A nanobody against an AlpA family phage regulatory protein

The target is an AlpA family phage regulatory protein from Parashewanella spongiae, possibly just one domain of it. The site combines helical surface, much of it hydrophobic, with neighbouring loops and the chain's C-terminal end.

Target sequence: MTMKQSAIIASMLKKQQPERLIRITEMTVLLGIHRSTLNRRVKRKQFPKPKVGANNRTLGWPVSVYNKWLKQASD

Starting nanobody: QVQLVESGGGLVQPGGRLRLSCAASGFTSSIKYWQWYRQSPGTERELVAAIKRNRNMIDYGDSVKGRFTISRDNAKTTVYLEMNSLKPEDTATYYCSALELMEKYWGRGTQVTVSS

Structure prediction before any mutation:
Amino acid sequence: MTMKQSAIIASMLKKQQPERLIRITEMTVLLGIHRSTLNRRVKRKQFPKPKVGANNRTLGWPVSVYNKWLKQASD
Amino acid sequence: QVQLVESGGGLVQPGGRLRLSCAASGFTSSIKYWQWYRQSPGTERELVAAIKRNRNMIDYGDSVKGRFTISRDNAKTTVYLEMNSLKPEDTATYYCSALELMEKYWGRGTQVTVSS
Repeated sequence: MTMKQSAIIASMLKKQQPERLIRITEMTVLLGIHRSTLNRRVKRKQFPKPKVGANNRTLGWPVSVYNKWLKQASD
Repeated sequence: QVQLVESGGGLVQPGGRLRLSCAASGFTSSIKYWQWYRQSPGTERELVAAIKRNRNMIDYGDSVKGRFTISRDNAKTTVYLEMNSLKPEDTATYYCSALELMEKYWGRGTQVTVSS
């Protein structure tokens, strides 16, 4: 957990990954929740929609989308 | 130096109530996402409640919905967990957590014991 977070932070500091995706497994670790809870929050619009690939497979969230959600003031 | 300090744990009877507090210090920016977790021996740490600062998004673990309330004090960097109708199953070490970007900060935990 800590090593993954360090690698992700290092990538952000390099400003290399506007298209870097946080995978669903990584997101569950960051938020401390089960996958089913995360999926429910997305469906209820309580968390941003991920990018979706072929066969409706969840690809993940761009880091910029996650940061915006984390920092977002009230709309 | 970032610190999270939990308080308010203790021993209570079933059906009792407790209020946990988590005071934050040393943050250079406002904390955007607060969480309470708990862990019993032999189990994984589980999310109890979460609150996002500016959207008032609030989430609860399924086993505590309707009994626990997370809140925060806008004037202080403090988050609370109000625990009502406590059950022996709620016995655990409770941890406060704050998420700043992708860095998660943890308190040392406070023990809650609900005696049968």

All structures and binding effects here are computed, and none is measured. Numbering runs sequentially along each chain, without an antibody scheme. Mutations are always in the nanobody, and each mutant is compared with the parent sequence, meaning the best design so far.

1. Q: Would Tyr33 to Trp with Lys52 to Ser be considered an affinity-maturing change? A: No, it is predicted to erode affinity. In the parent, Tyr33 in CDR1 lies against target Leu31, Trp69 and Leu70. Lys52 in CDR2 touches the last two and hydrogen-bonds to the target backbone at Trp69 and Gln72. The mutant cannot be placed reliably. Tryptophan may crowd the patch, or serine may fall short of it.

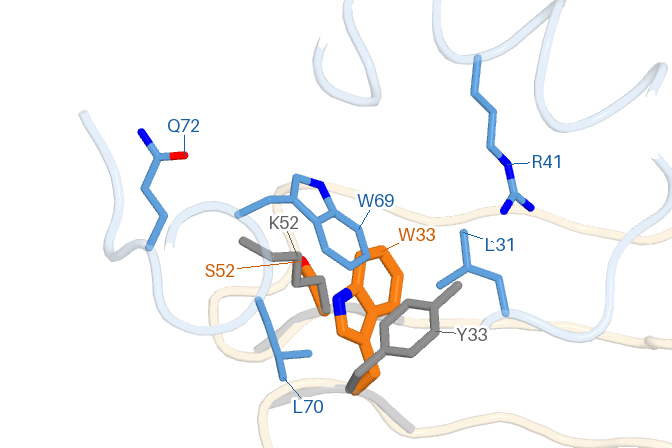
Tyr33 to Trp and Lys52 to Ser, overlaid on the parent's pose near target Leu31, Trp69 and Leu70, with old side chains gray, new ones orange and target residues blue. Throughout, dashed lines are the polar contacts of just the one model drawn; the discussion ignores those that don't recur across predictions.

2. Q: How does Asp59 to Asn with Leu101 to Ile affect binding? A: Unfavourably: predicted binding suffers. Asp59 in CDR2 forms a salt bridge with target Arg41, while Leu101 in CDR3 touches target Asn67 and bonds through its own backbone to Tyr66. No dependable pose emerges. Neutral asparagine cannot keep a salt bridge, though isoleucine's branching could also be responsible.

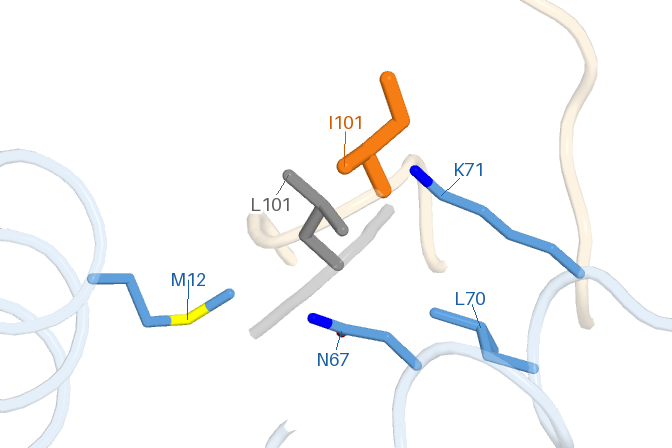
Leu101 to Ile, overlaid on the parent's pose near target Asn67 and Leu70.

3. Q: Can I order Asn54 to Tyr with Leu99 to Glu without worrying about losing binding? A: No, predicted binding drops. Asn54 in CDR2 rests on target Ala73, and Leu99 in CDR3 grazes target Leu30 and Tyr66. The mutant's placement is uncertain. A charge beside those nonpolar groups is plausibly costly, but the bulky tyrosine may contribute.

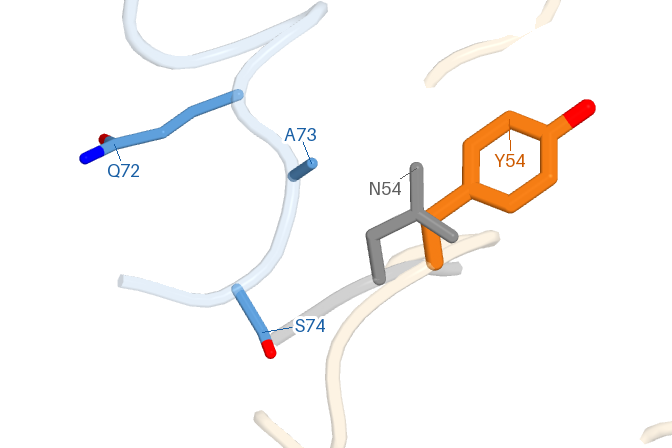
Asn54 to Tyr, overlaid on the parent's pose near target Gln72, Ala73 and Ser74.

4. Q: Is the mutant with Lys32 to Asn and Asn54 to Arg a poorer binder than its parent? A: No, it is predicted to be about equivalent, and the parent stays. Position 32 in CDR1 still meets target Leu70 and Lys71, and position 54 still meets Ala73. Framework Leu47 adds contact with target Gly32. Both mutated positions seem to tolerate different polar side chains.

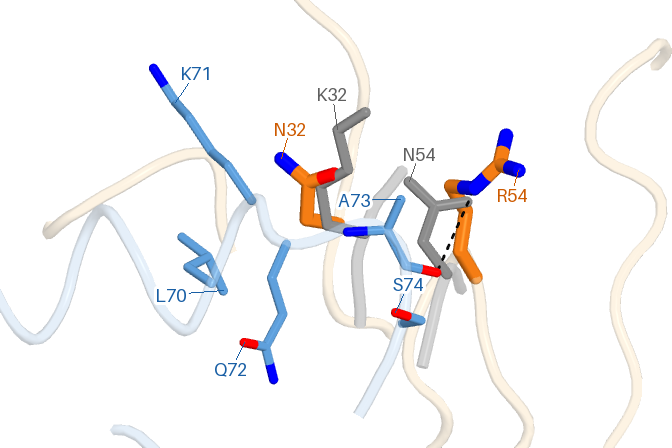
Lys32 to Asn and Asn54 to Arg, with target Leu70, Lys71 and Ala73.

5. Q: Would Leu99 to Lys with Leu101 to Ile hurt the nanobody's grip? A: Yes, it is expected to weaken binding. With no trustworthy pose, the old contacts at target Leu30, Tyr66 and Asn67 cannot be followed. Lysine may suit this nonpolar spot poorly, but Ile101 also appears in mutant 2 and remains a suspect.

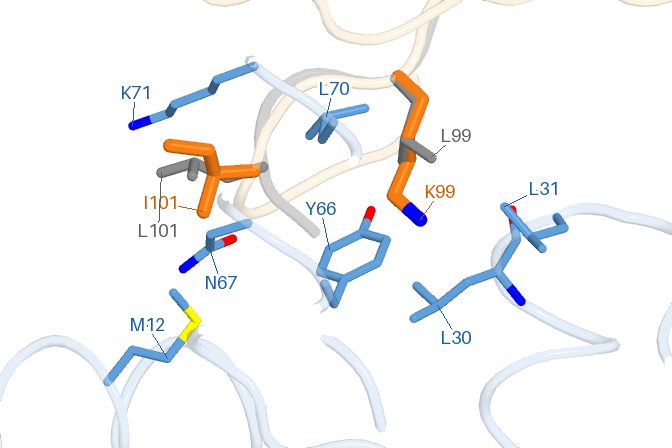
Leu99 to Lys and Leu101 to Ile, overlaid on the parent's pose near target Leu30, Tyr66 and Asn67.

6. Q: Does Leu99 to Trp with Lys104 to Asn mature affinity? A: No, computed affinity falls. Lys104 in CDR3 hydrogen-bonds to the target backbone at Val29 and Leu30, a reach that the shorter asparagine may lack. Tryptophan could also be too large beside target Leu30 and Tyr66. No convincing pose is available to decide between these explanations.

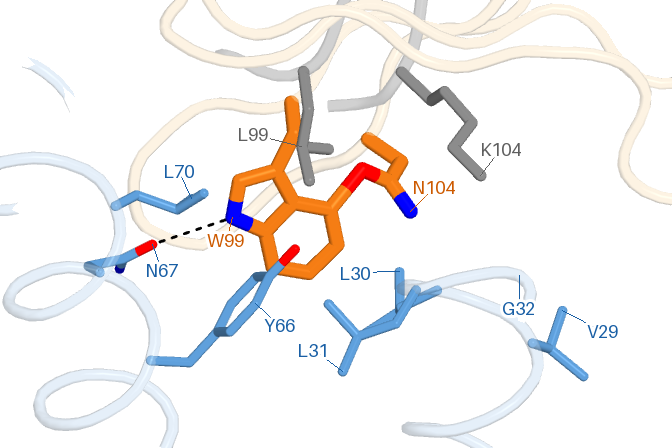
Leu99 to Trp and Lys104 to Asn, with target Val29, Leu30 and Tyr66.

7. Q: What is the effect of Leu99 to Ile alone? A: It is unfavourable: modelled binding suffers, and the pose becomes unreliable. Leucine's light touch on target Leu30 and Tyr66 hardly explains this. Isoleucine has the same size but branches nearer the backbone, so shape may matter here, perhaps in supporting CDR3.

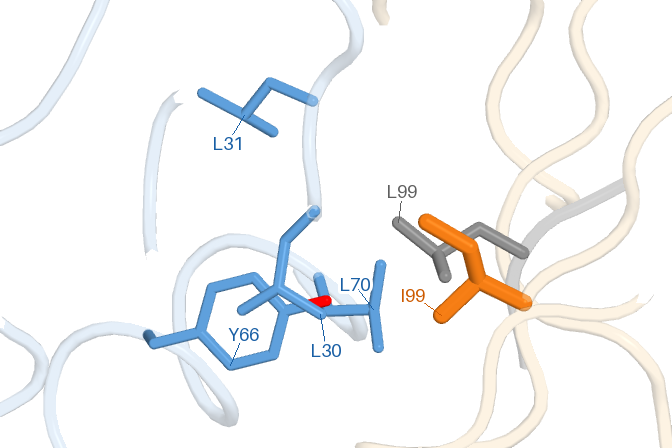
Leu99 to Ile, with target Leu30 and Tyr66.

8. Q: Can I order Asn54 to Ser with Met102 to Leu and keep binding? A: Yes, predicted binding improves, and this becomes the parent. Leu102 in CDR3 retains methionine's contacts with target Ile22, Leu30 and Tyr66. Ser54 leaves target Ala73 and brushes Gln72 and Ser74. Nanobody Leu47 gains target Gly32, while Lys52 loses its bond to target Gln72. The less flexible leucine may settle more cheaply into the hydrophobic patch, though neither mutation is tested alone.

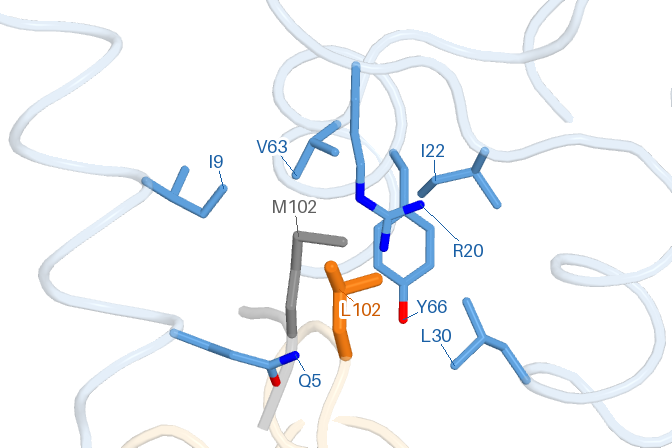
Met102 to Leu, with target Ile22, Leu30, Val63 and Tyr66.

9. Q: Does Arg55 to Gly with Leu101 to Ser make a poorer binder? A: No, a better one by prediction, and both mutations carry forward. Ser101 keeps the backbone bond to target Tyr66 and trades leucine's packing for a hydrogen bond to Asn67, whose amide is a natural partner for a hydroxyl. Nanobody Leu102 also reaches target Val63. Position 55 in CDR2 has no lasting target contact either way, although glycine could help the loop turn.

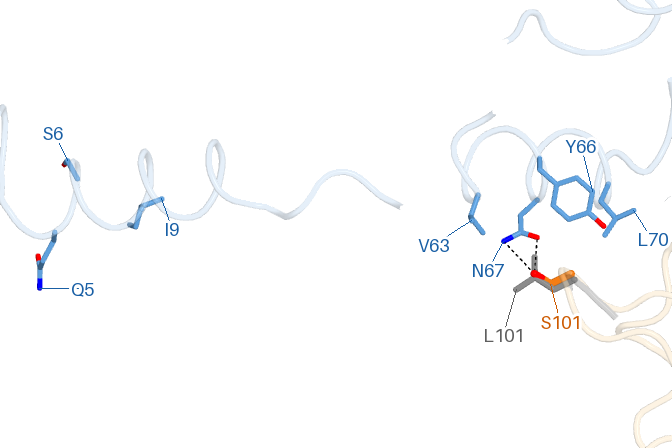
Leu101 to Ser, with target Val63, Tyr66 and Asn67.

10. Q: Would Leu102 to Tyr hurt the grip? A: Yes, predicted binding weakens greatly. Leucine nestles among target Ile22, Val63 and Tyr66, whereas the mutant finds no credible pose. A patch that accepts methionine and leucine probably lacks room for a rigid ring with a polar tip.

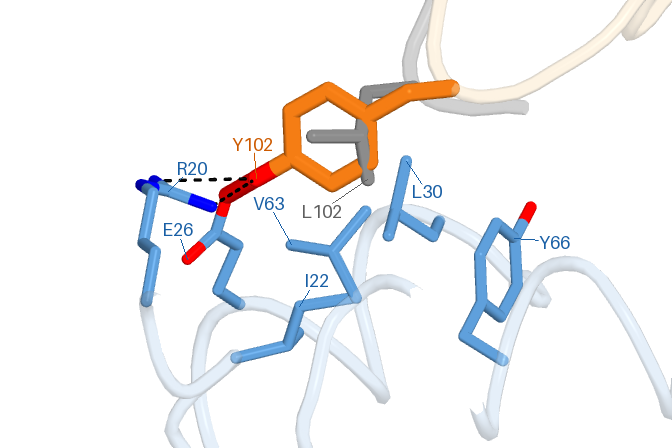
Leu102 to Tyr, with target Ile22, Val63 and Tyr66.

11. Q: Is Lys32 to Gln with Asn56 to Arg an affinity-maturing change? A: Yes, computed affinity rises, and both are kept. Gln32 touches target Lys71 as well as Leu70, perhaps helped by removing a like charge, although mutant 4 also removes it without net gain. Arg56 in CDR2 gives up asparagine's hydrogen bond to target Asp75 and lies against Ala73 and Ser74. Nanobody Tyr33 shifts from target Leu31 to Trp69. The credit cannot be divided.

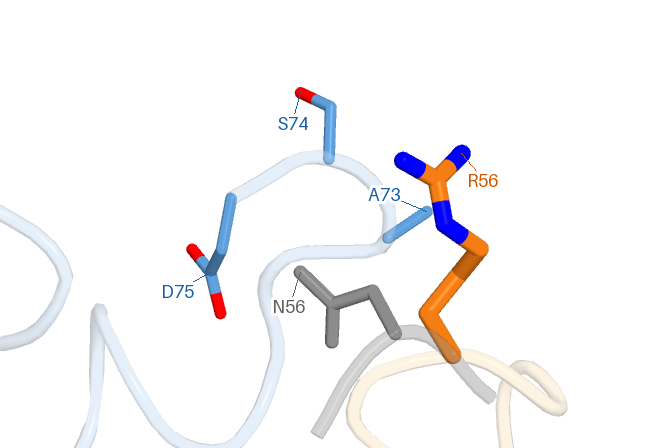
Asn56 to Arg, with target Ala73, Ser74 and Asp75.

12. Q: How would you characterise Leu99 to Phe? A: Unfavourable: binding is expected to suffer. Leucine now sits against target Leu30, while phenylalanine only skims Leu30 and Tyr66. Nanobody Tyr33 and Arg56 gain contact with target Leu31 and Asp75, respectively, without making up the loss. Again, shape seems to count for more than hydrophobicity alone.

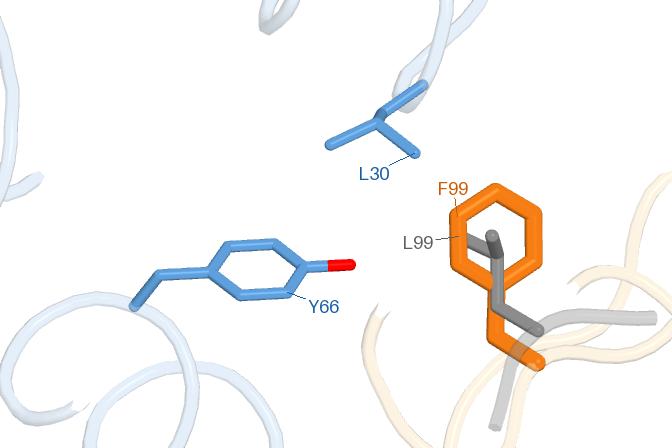
Leu99 to Phe, with target Leu30 and Tyr66.

13. Q: Is Met57 to Ile safe to order? A: Yes, modelled binding improves, making this the parent. Methionine in CDR2 touches target Trp69, yet isoleucine has no consistent target contact. The benefit may be indirect, through loop shape: nanobody Arg56 now forms a salt bridge with target Asp75, and Tyr33 regains target Leu31.

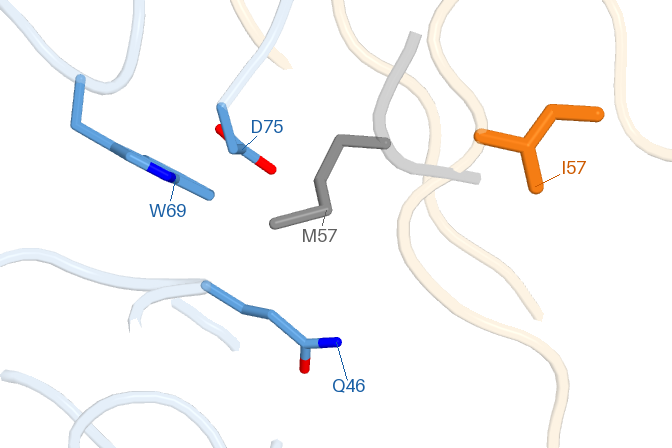
Met57 to Ile, with target Trp69 and Asp75.

14. Q: Is the Ile58 to Thr mutant a poorer binder? A: No, it is predicted to be better, and it becomes the parent. Threonine in CDR2 preserves the contact with target Trp69 and adds a hydrogen bond from its own backbone to target Arg41. The smaller, similarly branched side chain may let the backbone approach more closely.

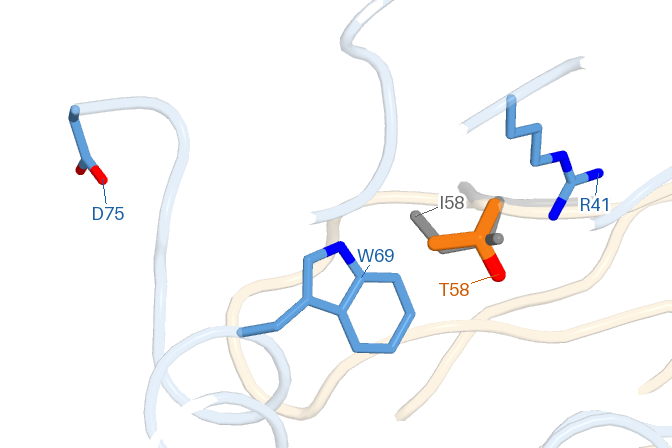
Ile58 to Thr, with target Arg41 and Trp69.

15. Q: Would Lys52 to Ser with Thr58 to Asp loosen the grip? A: Yes, predicted binding falls sharply. Ser52 contacts and hydrogen-bonds to target Ala73, but loses lysine's packing on Trp69 and Leu70 and its bonds to the Trp69 and Gln72 backbone. Asp58 loses target Trp69 and the bond to Arg41, which it scarcely reaches despite their opposite charges. Either loss could matter.

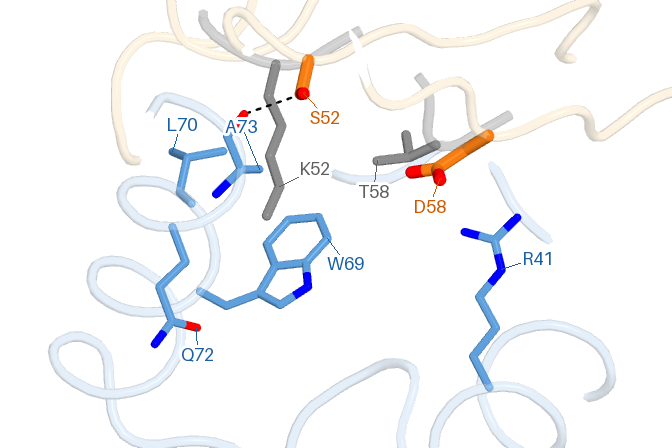
Lys52 to Ser and Thr58 to Asp, with target Arg41, Trp69, Gln72 and Ala73.

16. Q: Would Ser54 to Asn with Leu99 to Val mature affinity? A: No, it erodes predicted affinity. Asn54 exchanges contact with target Ala73 for hydrogen bonds to the Lys71 and Gln72 backbone, while Val99 only grazes target Leu30 and Tyr66. Nanobody Lys104 gains packing on target Val29, but Gln32 loses target Lys71, and Thr58 and Ser101 lose their backbone bonds. Valine is a reasonable suspect, given the other mutants at 99, but is not isolated.

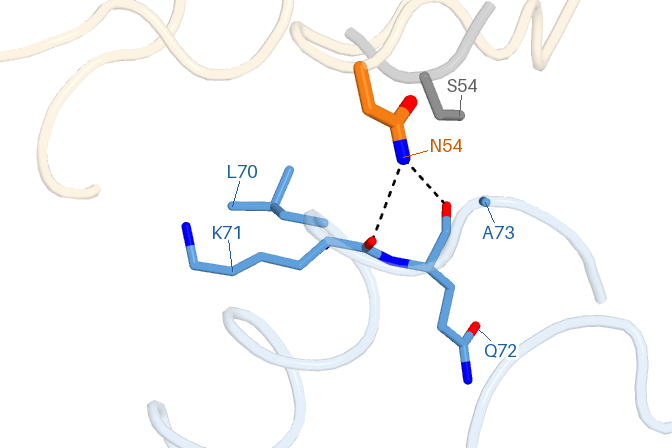
Ser54 to Asn, with target Lys71, Gln72 and Ala73.

The best design is mutant 14, predicted to bind far better than the start, with a confidently modelled interface. It carries Gln32, Ser54, Gly55, Arg56, Ile57, Thr58, Ser101 and Leu102.

Final nanobody: QVQLVESGGGLVQPGGRLRLSCAASGFTSSIQYWQWYRQSPGTERELVAAIKRSGRITDYGDSVKGRFTISRDNAKTTVYLEMNSLKPEDTATYYCSALESLEKYWGRGTQVTVSS

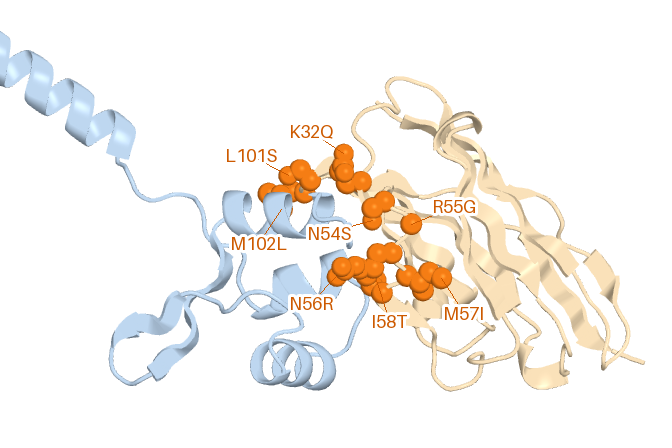
The whole final complex, with the target pale blue, the nanobody pale orange and the side chains that differ from the start as orange spheres.

What does this target want? The predictions favor well-fitted hydrophobic side chains: Leu102 against target Ile22, Val63 and Tyr66, Leu99 against target Leu30, and Tyr33 against target Trp69 and Leu70. Around these, they favor long lysines at 52 and 104 to reach the target backbone, Thr58 and Asp59 facing target Arg41, and a small polar Ser101 beside target Asn67. Nanobody Gln35 adds bonds to the target backbone, and Tyr37 and Leu47 cover target Gly32.

The clearest things to avoid are tyrosine at 102 and isoleucine or phenylalanine at 99, where no replacement tried improves on leucine. Shortening either lysine or neutralising Asp59 also looks risky, though that evidence comes only from paired mutations.